Researcher: The target is a Porphyromonas macacae protein described as "Zn-ribbon-containing, possibly RNA-binding protein and truncated derivatives".

Target sequence: MRRAEPQRLGDVLDEWLTNEPELHERLMEAKLLQILPTALGPFEKFIAKKYVRDGILYLRMHSAAARQQLMTIREELRQKLNEQVGVELLRDIDIR

Starting nanobody, numbered sequentially along the chain: EVQLVESGGGLVQAGGSLRLSCVASGITSELKVMAWYRQPPGNERDWVATIFNDWTDYADSVKGRFTVSRDNAKNTLYLQMNSLEPEDTATYYCWDMLRFIWGQGTLVTVSS

Modeller: The structures and binding effects, however reasonable they look, are computed rather than measured.

Researcher: What happens with leucine in place of Trp55, in the binder's CDR2?

Modeller: Trp55 lies against the target's Phe43, Phe46, Ala66 and Gln69. The change brings a large predicted loss, and no reliable bound pose emerges. In these surroundings, leucine is probably too small to stand in for the broad indole ring.

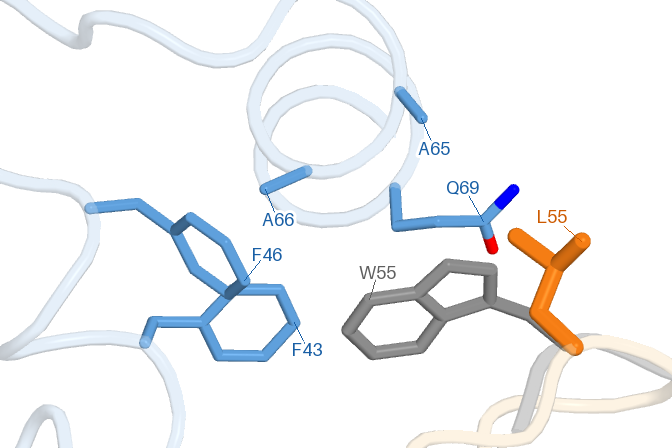
Leucine in place of Trp55, laid onto the parent's pose, with the old side chain gray, the new one orange, and target residues including Phe43, Phe46 and Gln69 blue. Only one of the repeated predictions is pictured each time, with dashes for its possible hydrogen bonds; the discussion ignores those that don't recur across predictions.

Researcher: And leucine in place of Phe52, in the same loop?

Modeller: Phe52 rests on the target's Gln69 and Ile73. This is a large predicted gain, and the candidate becomes the parent. Leu52 keeps both contacts and adds target Phe43, though binder Val33 eases away from Phe43 and binder Lys32 stops packing against target Glu76. A flexible aliphatic side chain may fit between these helical residues better than a flat ring.

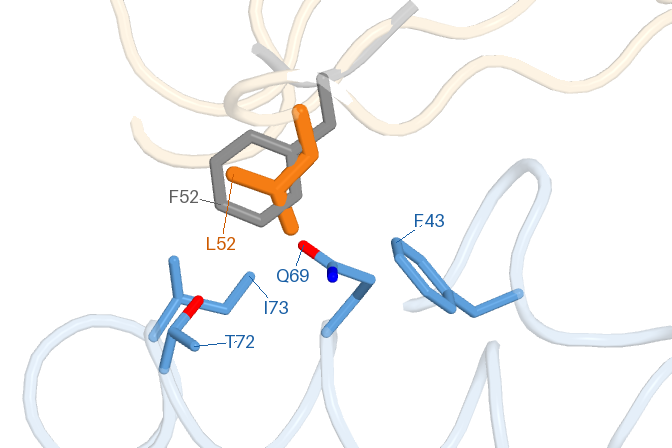
Leucine in place of Phe52, beside target Phe43, Gln69, Thr72 and Ile73.

Researcher: What about threonine in place of Asn53, phenylalanine in place of Met97 and tyrosine in place of Phe100?

Modeller: Asn53, in CDR2, hydrogen-bonds to target Gln69. In CDR3, Met97 touches target Leu40, Phe43 and Ile73, and Phe100 touches target Ala39, Lys80 and Gln84. Together the changes give a large predicted loss. Thr53 loses the hydrogen bond, Tyr100 retains only Lys80, and binder Leu52 leaves Ile73. Phe97 additionally reaches target Pro42 and Leu77, so its bulk may displace its neighbours, but no single change can be blamed.

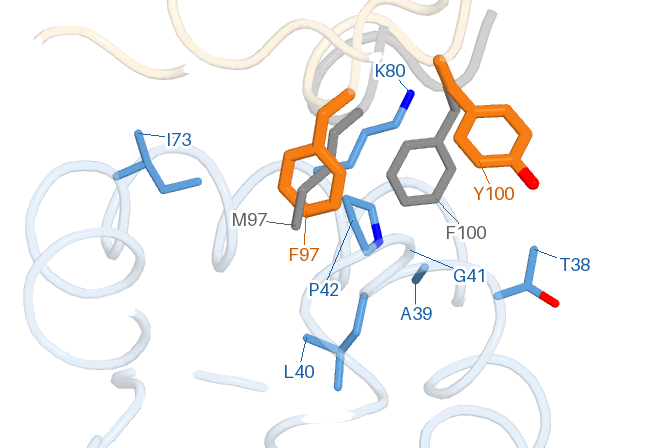
Phenylalanine in place of Met97 and tyrosine in place of Phe100, near target Leu40, Pro42, Ile73 and Lys80.

Researcher: How does leucine in place of Trp55 fare with Leu52 present?

Modeller: The tryptophan still covers target Phe43, Phe46, Ala66 and Gln69. Again the predicted loss is large, with no dependable pose. Leu52 apparently cannot make up for the missing ring.

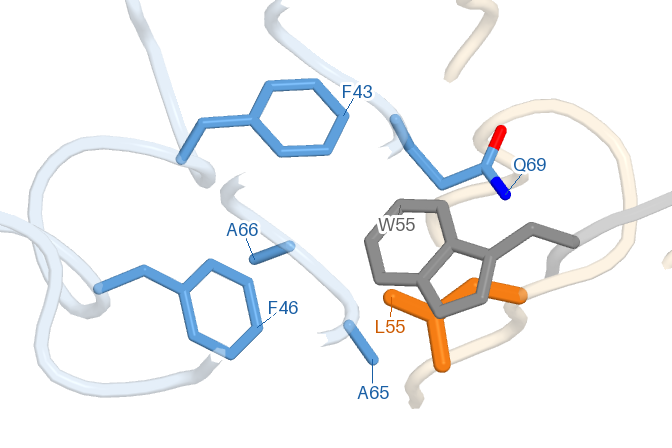
Leucine in place of Trp55, with target Phe43, Phe46, Ala66 and Gln69.

Researcher: Suppose the binder has alanine in place of Val33, isoleucine in place of Thr56 and glutamate in place of Asp57.

Modeller: Val33, in CDR1, grazes target Phe43 and Ile73. In CDR2, Thr56 has no stable contact, while Asp57 forms a salt bridge with target Lys45. A large predicted loss follows. Neither Ala33 nor Ile56 holds a contact, and Glu57 only brushes target Phe46, although binder Trp95 picks up target Thr38. Losing the salt bridge despite keeping the charge may contribute, but that effect is not isolated.

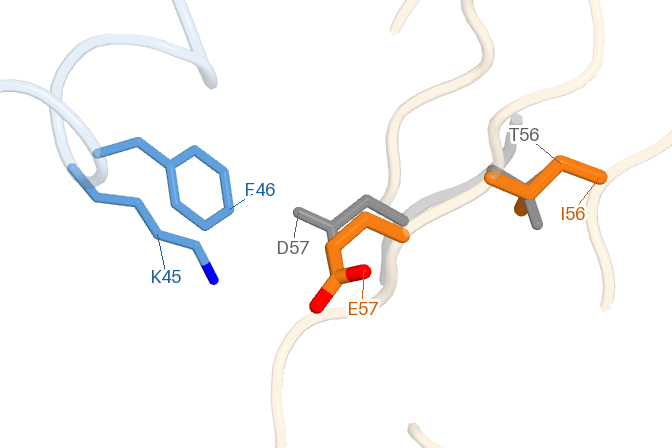
Glutamate in place of Asp57 and isoleucine in place of Thr56, near target Lys45 and Phe46.

Researcher: And alanine in place of Asp57, with lysine in place of Arg99?

Modeller: Asp57 pairs with target Lys45, and Arg99, in CDR3, lightly touches target Lys80. The candidate shows a predicted loss. Lys99 keeps that light touch, whereas Ala57 has no lasting contact, making the missing charge pair the likelier cause.

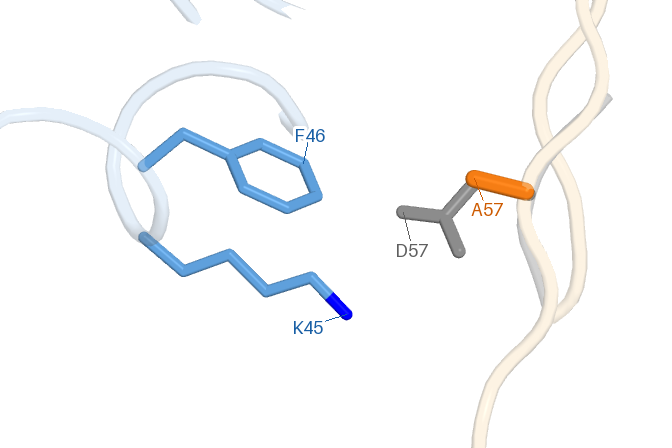
Alanine in place of Asp57, beside target Lys45 and Phe46.

Researcher: What does valine in place of Trp95 do?

Modeller: This CDR3 tryptophan sits against the target's Gly41 and Pro42. Replacing it causes a large predicted loss, and the binder's placement becomes uncertain. Glycine and proline offer a good surface for an aromatic ring, which valine probably cannot span.

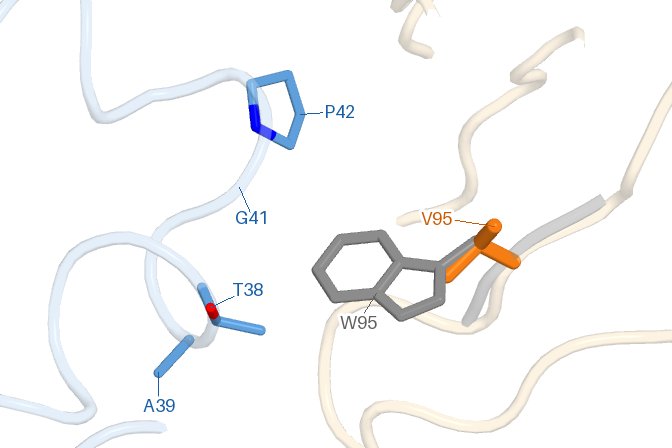
Valine in place of Trp95, laid onto the parent's pose near target Thr38, Ala39, Gly41 and Pro42.

Researcher: And leucine in place of Phe100?

Modeller: The ring contacts target Ala39, Lys80 and Gln84. Predicted binding is essentially unchanged, so the parent stays. Leu100 keeps Lys80 and Gln84, and binder Lys32 gains target Ile73. An aromatic ring seems dispensable here.

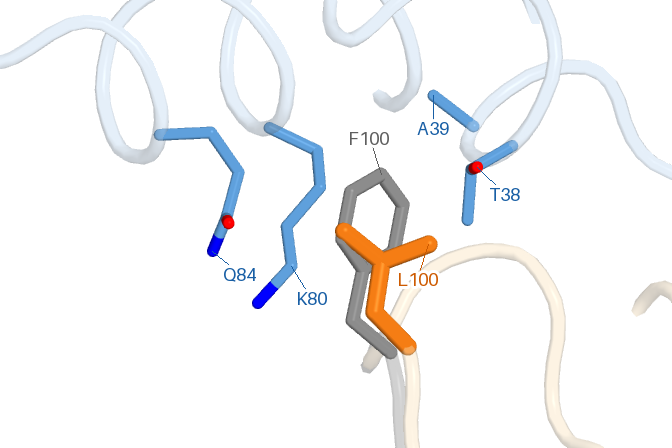
Leucine in place of Phe100, with target Thr38, Ala39, Lys80 and Gln84.

Researcher: What if that change comes with isoleucine in place of Val33 and aspartate in place of Leu52?

Modeller: Phe100 has the contacts just described, Val33 skims target Phe43 and Ile73, and Leu52 nestles against both and target Gln69. The result is a large predicted loss, without a trustworthy pose. Since Leu100 alone is neutral, suspicion falls on the other changes, especially aspartate, whose charge would be costly to bury against hydrophobic residues.

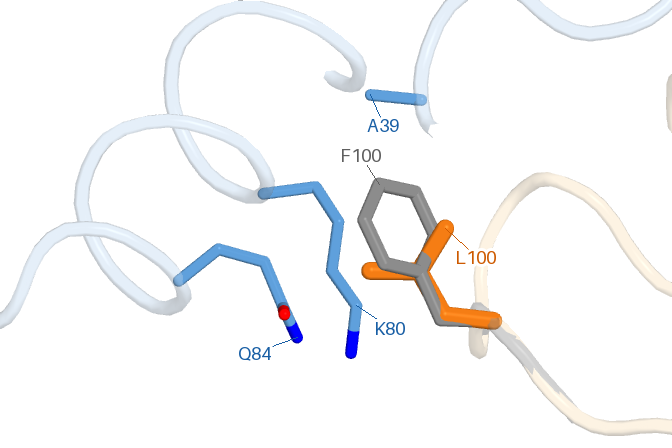
Leucine in place of Phe100, laid onto the parent's pose beside target Ala39, Lys80 and Gln84.

Researcher: Within CDR3, how about threonine in place of Leu98, serine in place of Arg99 and tryptophan in place of Phe100?

Modeller: Leu98 leans on target Ile73 and Glu76, Arg99 grazes target Lys80, and Phe100 meets target Ala39, Lys80 and Gln84. The predicted loss is large. Thr98 merely brushes Lys80, Ser99 makes a backbone hydrogen bond to it, and Trp100 adds target Thr38. Binder Lys32 and Val33 gain contacts, but Leu52 loses target Ile73 and Trp55 loses target Phe46 and Ala66. The additions may not repay the disturbed hydrophobic packing.

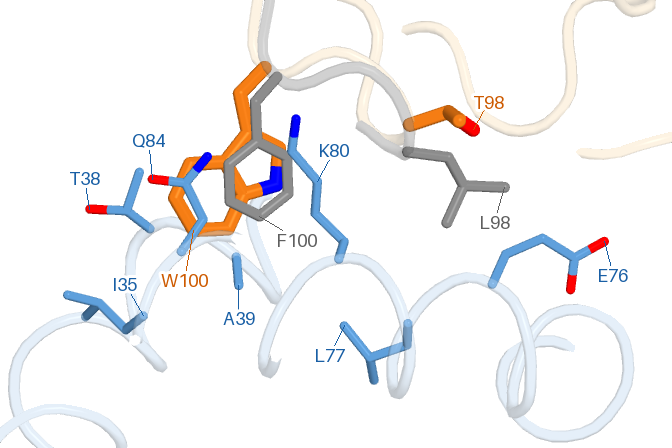
Tryptophan in place of Phe100 and threonine in place of Leu98, near target Thr38, Ala39, Glu76, Lys80 and Gln84.

Researcher: In CDR1, what about lysine in place of Thr28 and proline in place of Glu30?

Modeller: Neither original residue engages the target consistently. The prediction stays about level, and the parent is retained. The new residues make no stable contact either, which probably explains the tolerance.

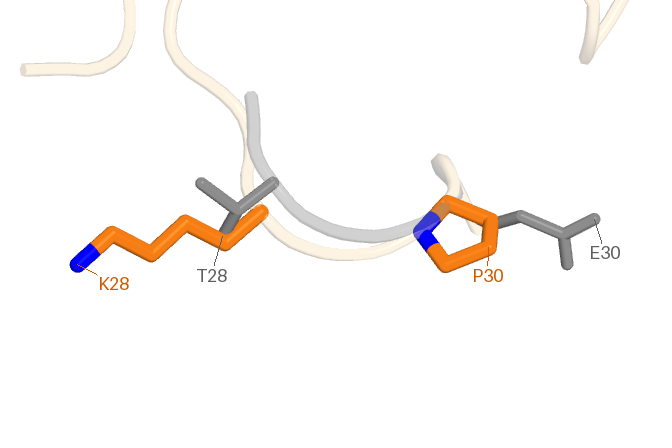
Lysine in place of Thr28 and proline in place of Glu30, with no target residue close enough to draw.

Researcher: And tryptophan in place of Asn53?

Modeller: Asn53 has its hydrogen bond to target Gln69. This change gives a predicted loss. Trp53 only glances off target Gln69 and Thr72, and binder Trp55 loses target Phe46. The bulky ring seems to sacrifice a polar contact without finding a snug fit.

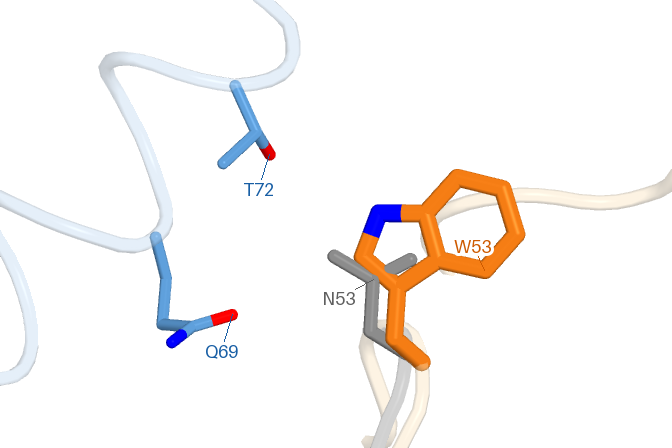
Tryptophan in place of Asn53, beside target Gln69 and Thr72.

Researcher: What comes of asparagine in place of Ile51 and threonine in place of Phe100?

Modeller: Ile51, in CDR2, has no regular target contact, while Phe100 lies on target Ala39, Lys80 and Gln84. The pair yields a predicted gain, and both changes enter the parent. Thr100 hydrogen-bonds to Lys80 and Gln84, and Asn51 stays off the target. Binder Lys32 gains target Ile73 as Met97 loses it, and binder Val33 gains target Phe43 as Leu52 loses it. A hydroxyl plausibly suits the polar lysine and glutamine, though Asn51 could contribute indirectly.

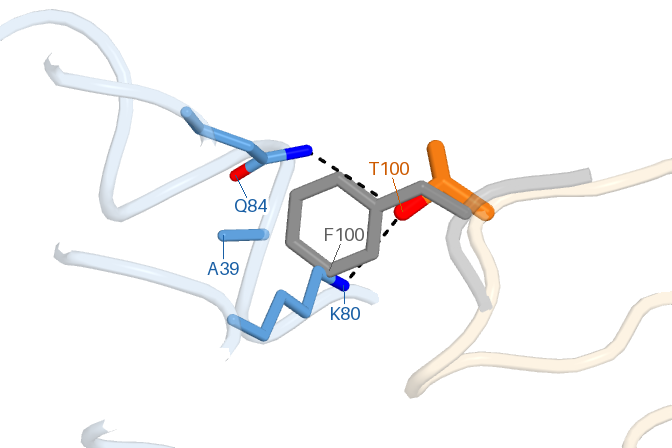
Threonine in place of Phe100, with target Ala39, Lys80 and Gln84.

Researcher: How about leucine in place of Lys32, isoleucine in place of Leu52 and valine in place of Leu98?

Modeller: All three touch target Ile73. Lys32, in CDR1, also forms a salt bridge with target Glu76, Leu52 meets target Gln69, and Leu98 rests on Glu76. There is a large predicted loss, and no convincing pose. Removing the charge pair could be responsible, as could putting beta-branched side chains where leucines fit.

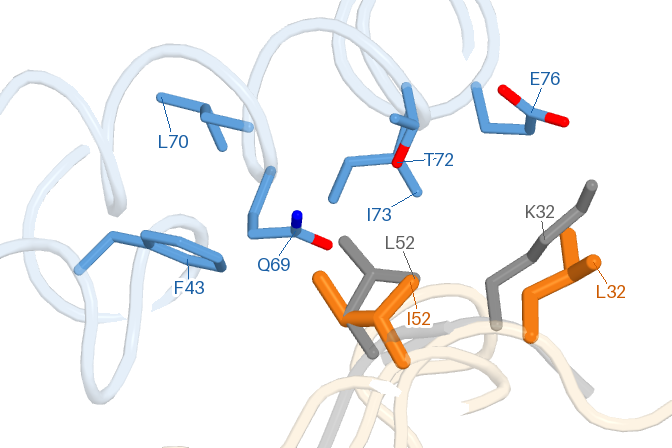
Isoleucine in place of Leu52 and leucine in place of Lys32, near target Phe43, Gln69, Ile73 and Glu76.

Researcher: And alanine in place of Thr50?

Modeller: Thr50, in CDR2, touches target Pro42. The change produces a large predicted loss. Ala50 still touches Pro42, and binder Trp95 gains contact with target Gly41, so the contacts do not explain the result.

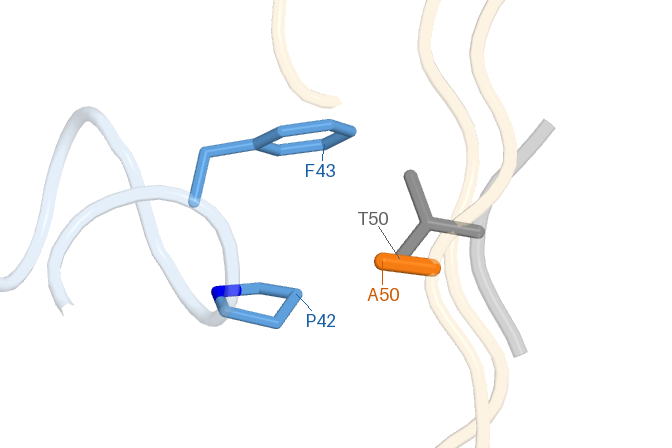
Alanine in place of Thr50, beside target Pro42 and Phe43.

Researcher: What about alanine in place of Val33, alanine in place of Thr50 and leucine in place of Trp55?

Modeller: Val33 contacts target Phe43, Thr50 contacts target Pro42, and Trp55 covers target Phe43, Phe46, Ala66 and Gln69. The combination is a predicted gain and becomes the parent. Ala33 keeps Phe43, Ala50 reaches both Pro42 and Phe43, and Leu55 retains Phe46, Ala66 and Gln69. Binder Ala35 and Tyr37 now meet Pro42, and Lys32 packs against target Glu76, while Asn53 gives up a hydrogen bond to target Thr72.

Each change appears in an earlier predicted loss, Ala50 and Leu55 on their own. Shrinking these side chains together may let the target settle closer, whereas shrinking one may only leave a gap.

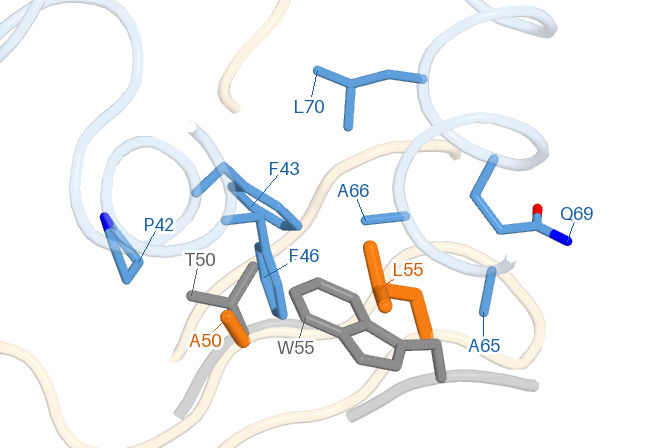
Leucine in place of Trp55 and alanine in place of Thr50, with the old binder laid onto the new pose near target Pro42, Phe43, Phe46, Ala66 and Gln69.

Researcher: Which design is best overall?

Modeller: That candidate, with a large predicted gain over the start and a confidently modelled interface. It carries forward Ala33, Ala50, Asn51, Leu52, Leu55 and Thr100.

Its sequence is: EVQLVESGGGLVQAGGSLRLSCVASGITSELKAMAWYRQPPGNERDWVAANLNDLTDYADSVKGRFTVSRDNAKNTLYLQMNSLEPEDTATYYCWDMLRTIWGQGTLVTVSS

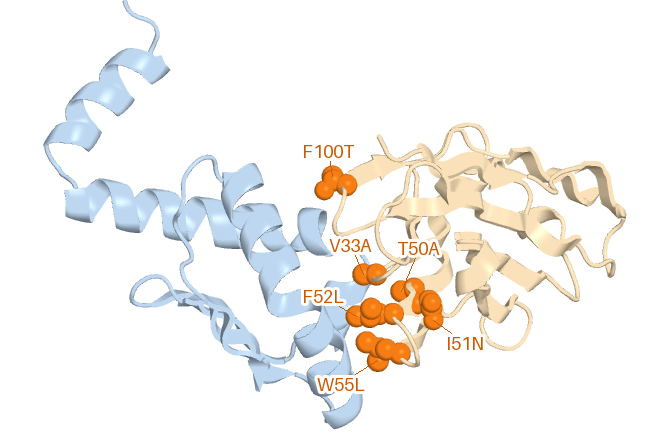
The whole final complex, with the target pale blue, the binder pale orange, and side chains that differ from the start as orange spheres.

Researcher: So what does this target want from a binder?

Modeller: The predictions favor closely fitted hydrophobic packing around the target's Pro42, Phe43 and Ile73. The binder supplies an aromatic ring at Trp95 for the proline, helped by framework Tyr37 and Trp47, and aliphatic side chains at Leu52, Met97 and Leu98. Leu52 has the clearest individual support, while Ala33, Ala50 and Leu55 are favored as a set.

Around that core, they favor polar partners: binder Lys32 for target Glu76, Asn53 for target Gln69, and Thr100, introduced alongside Asn51, for target Lys80. Keeping binder Asp57 is also favored, although in the final model it lies against target Phe46 instead of pairing with Lys45.

They argue against valine at binder position 95, tryptophan at 53, and shrinking 50 or 55 alone. Less certainly, because those changes come in groups, they also discourage a charge at 52, removing the charge at 32 and shortening Leu98.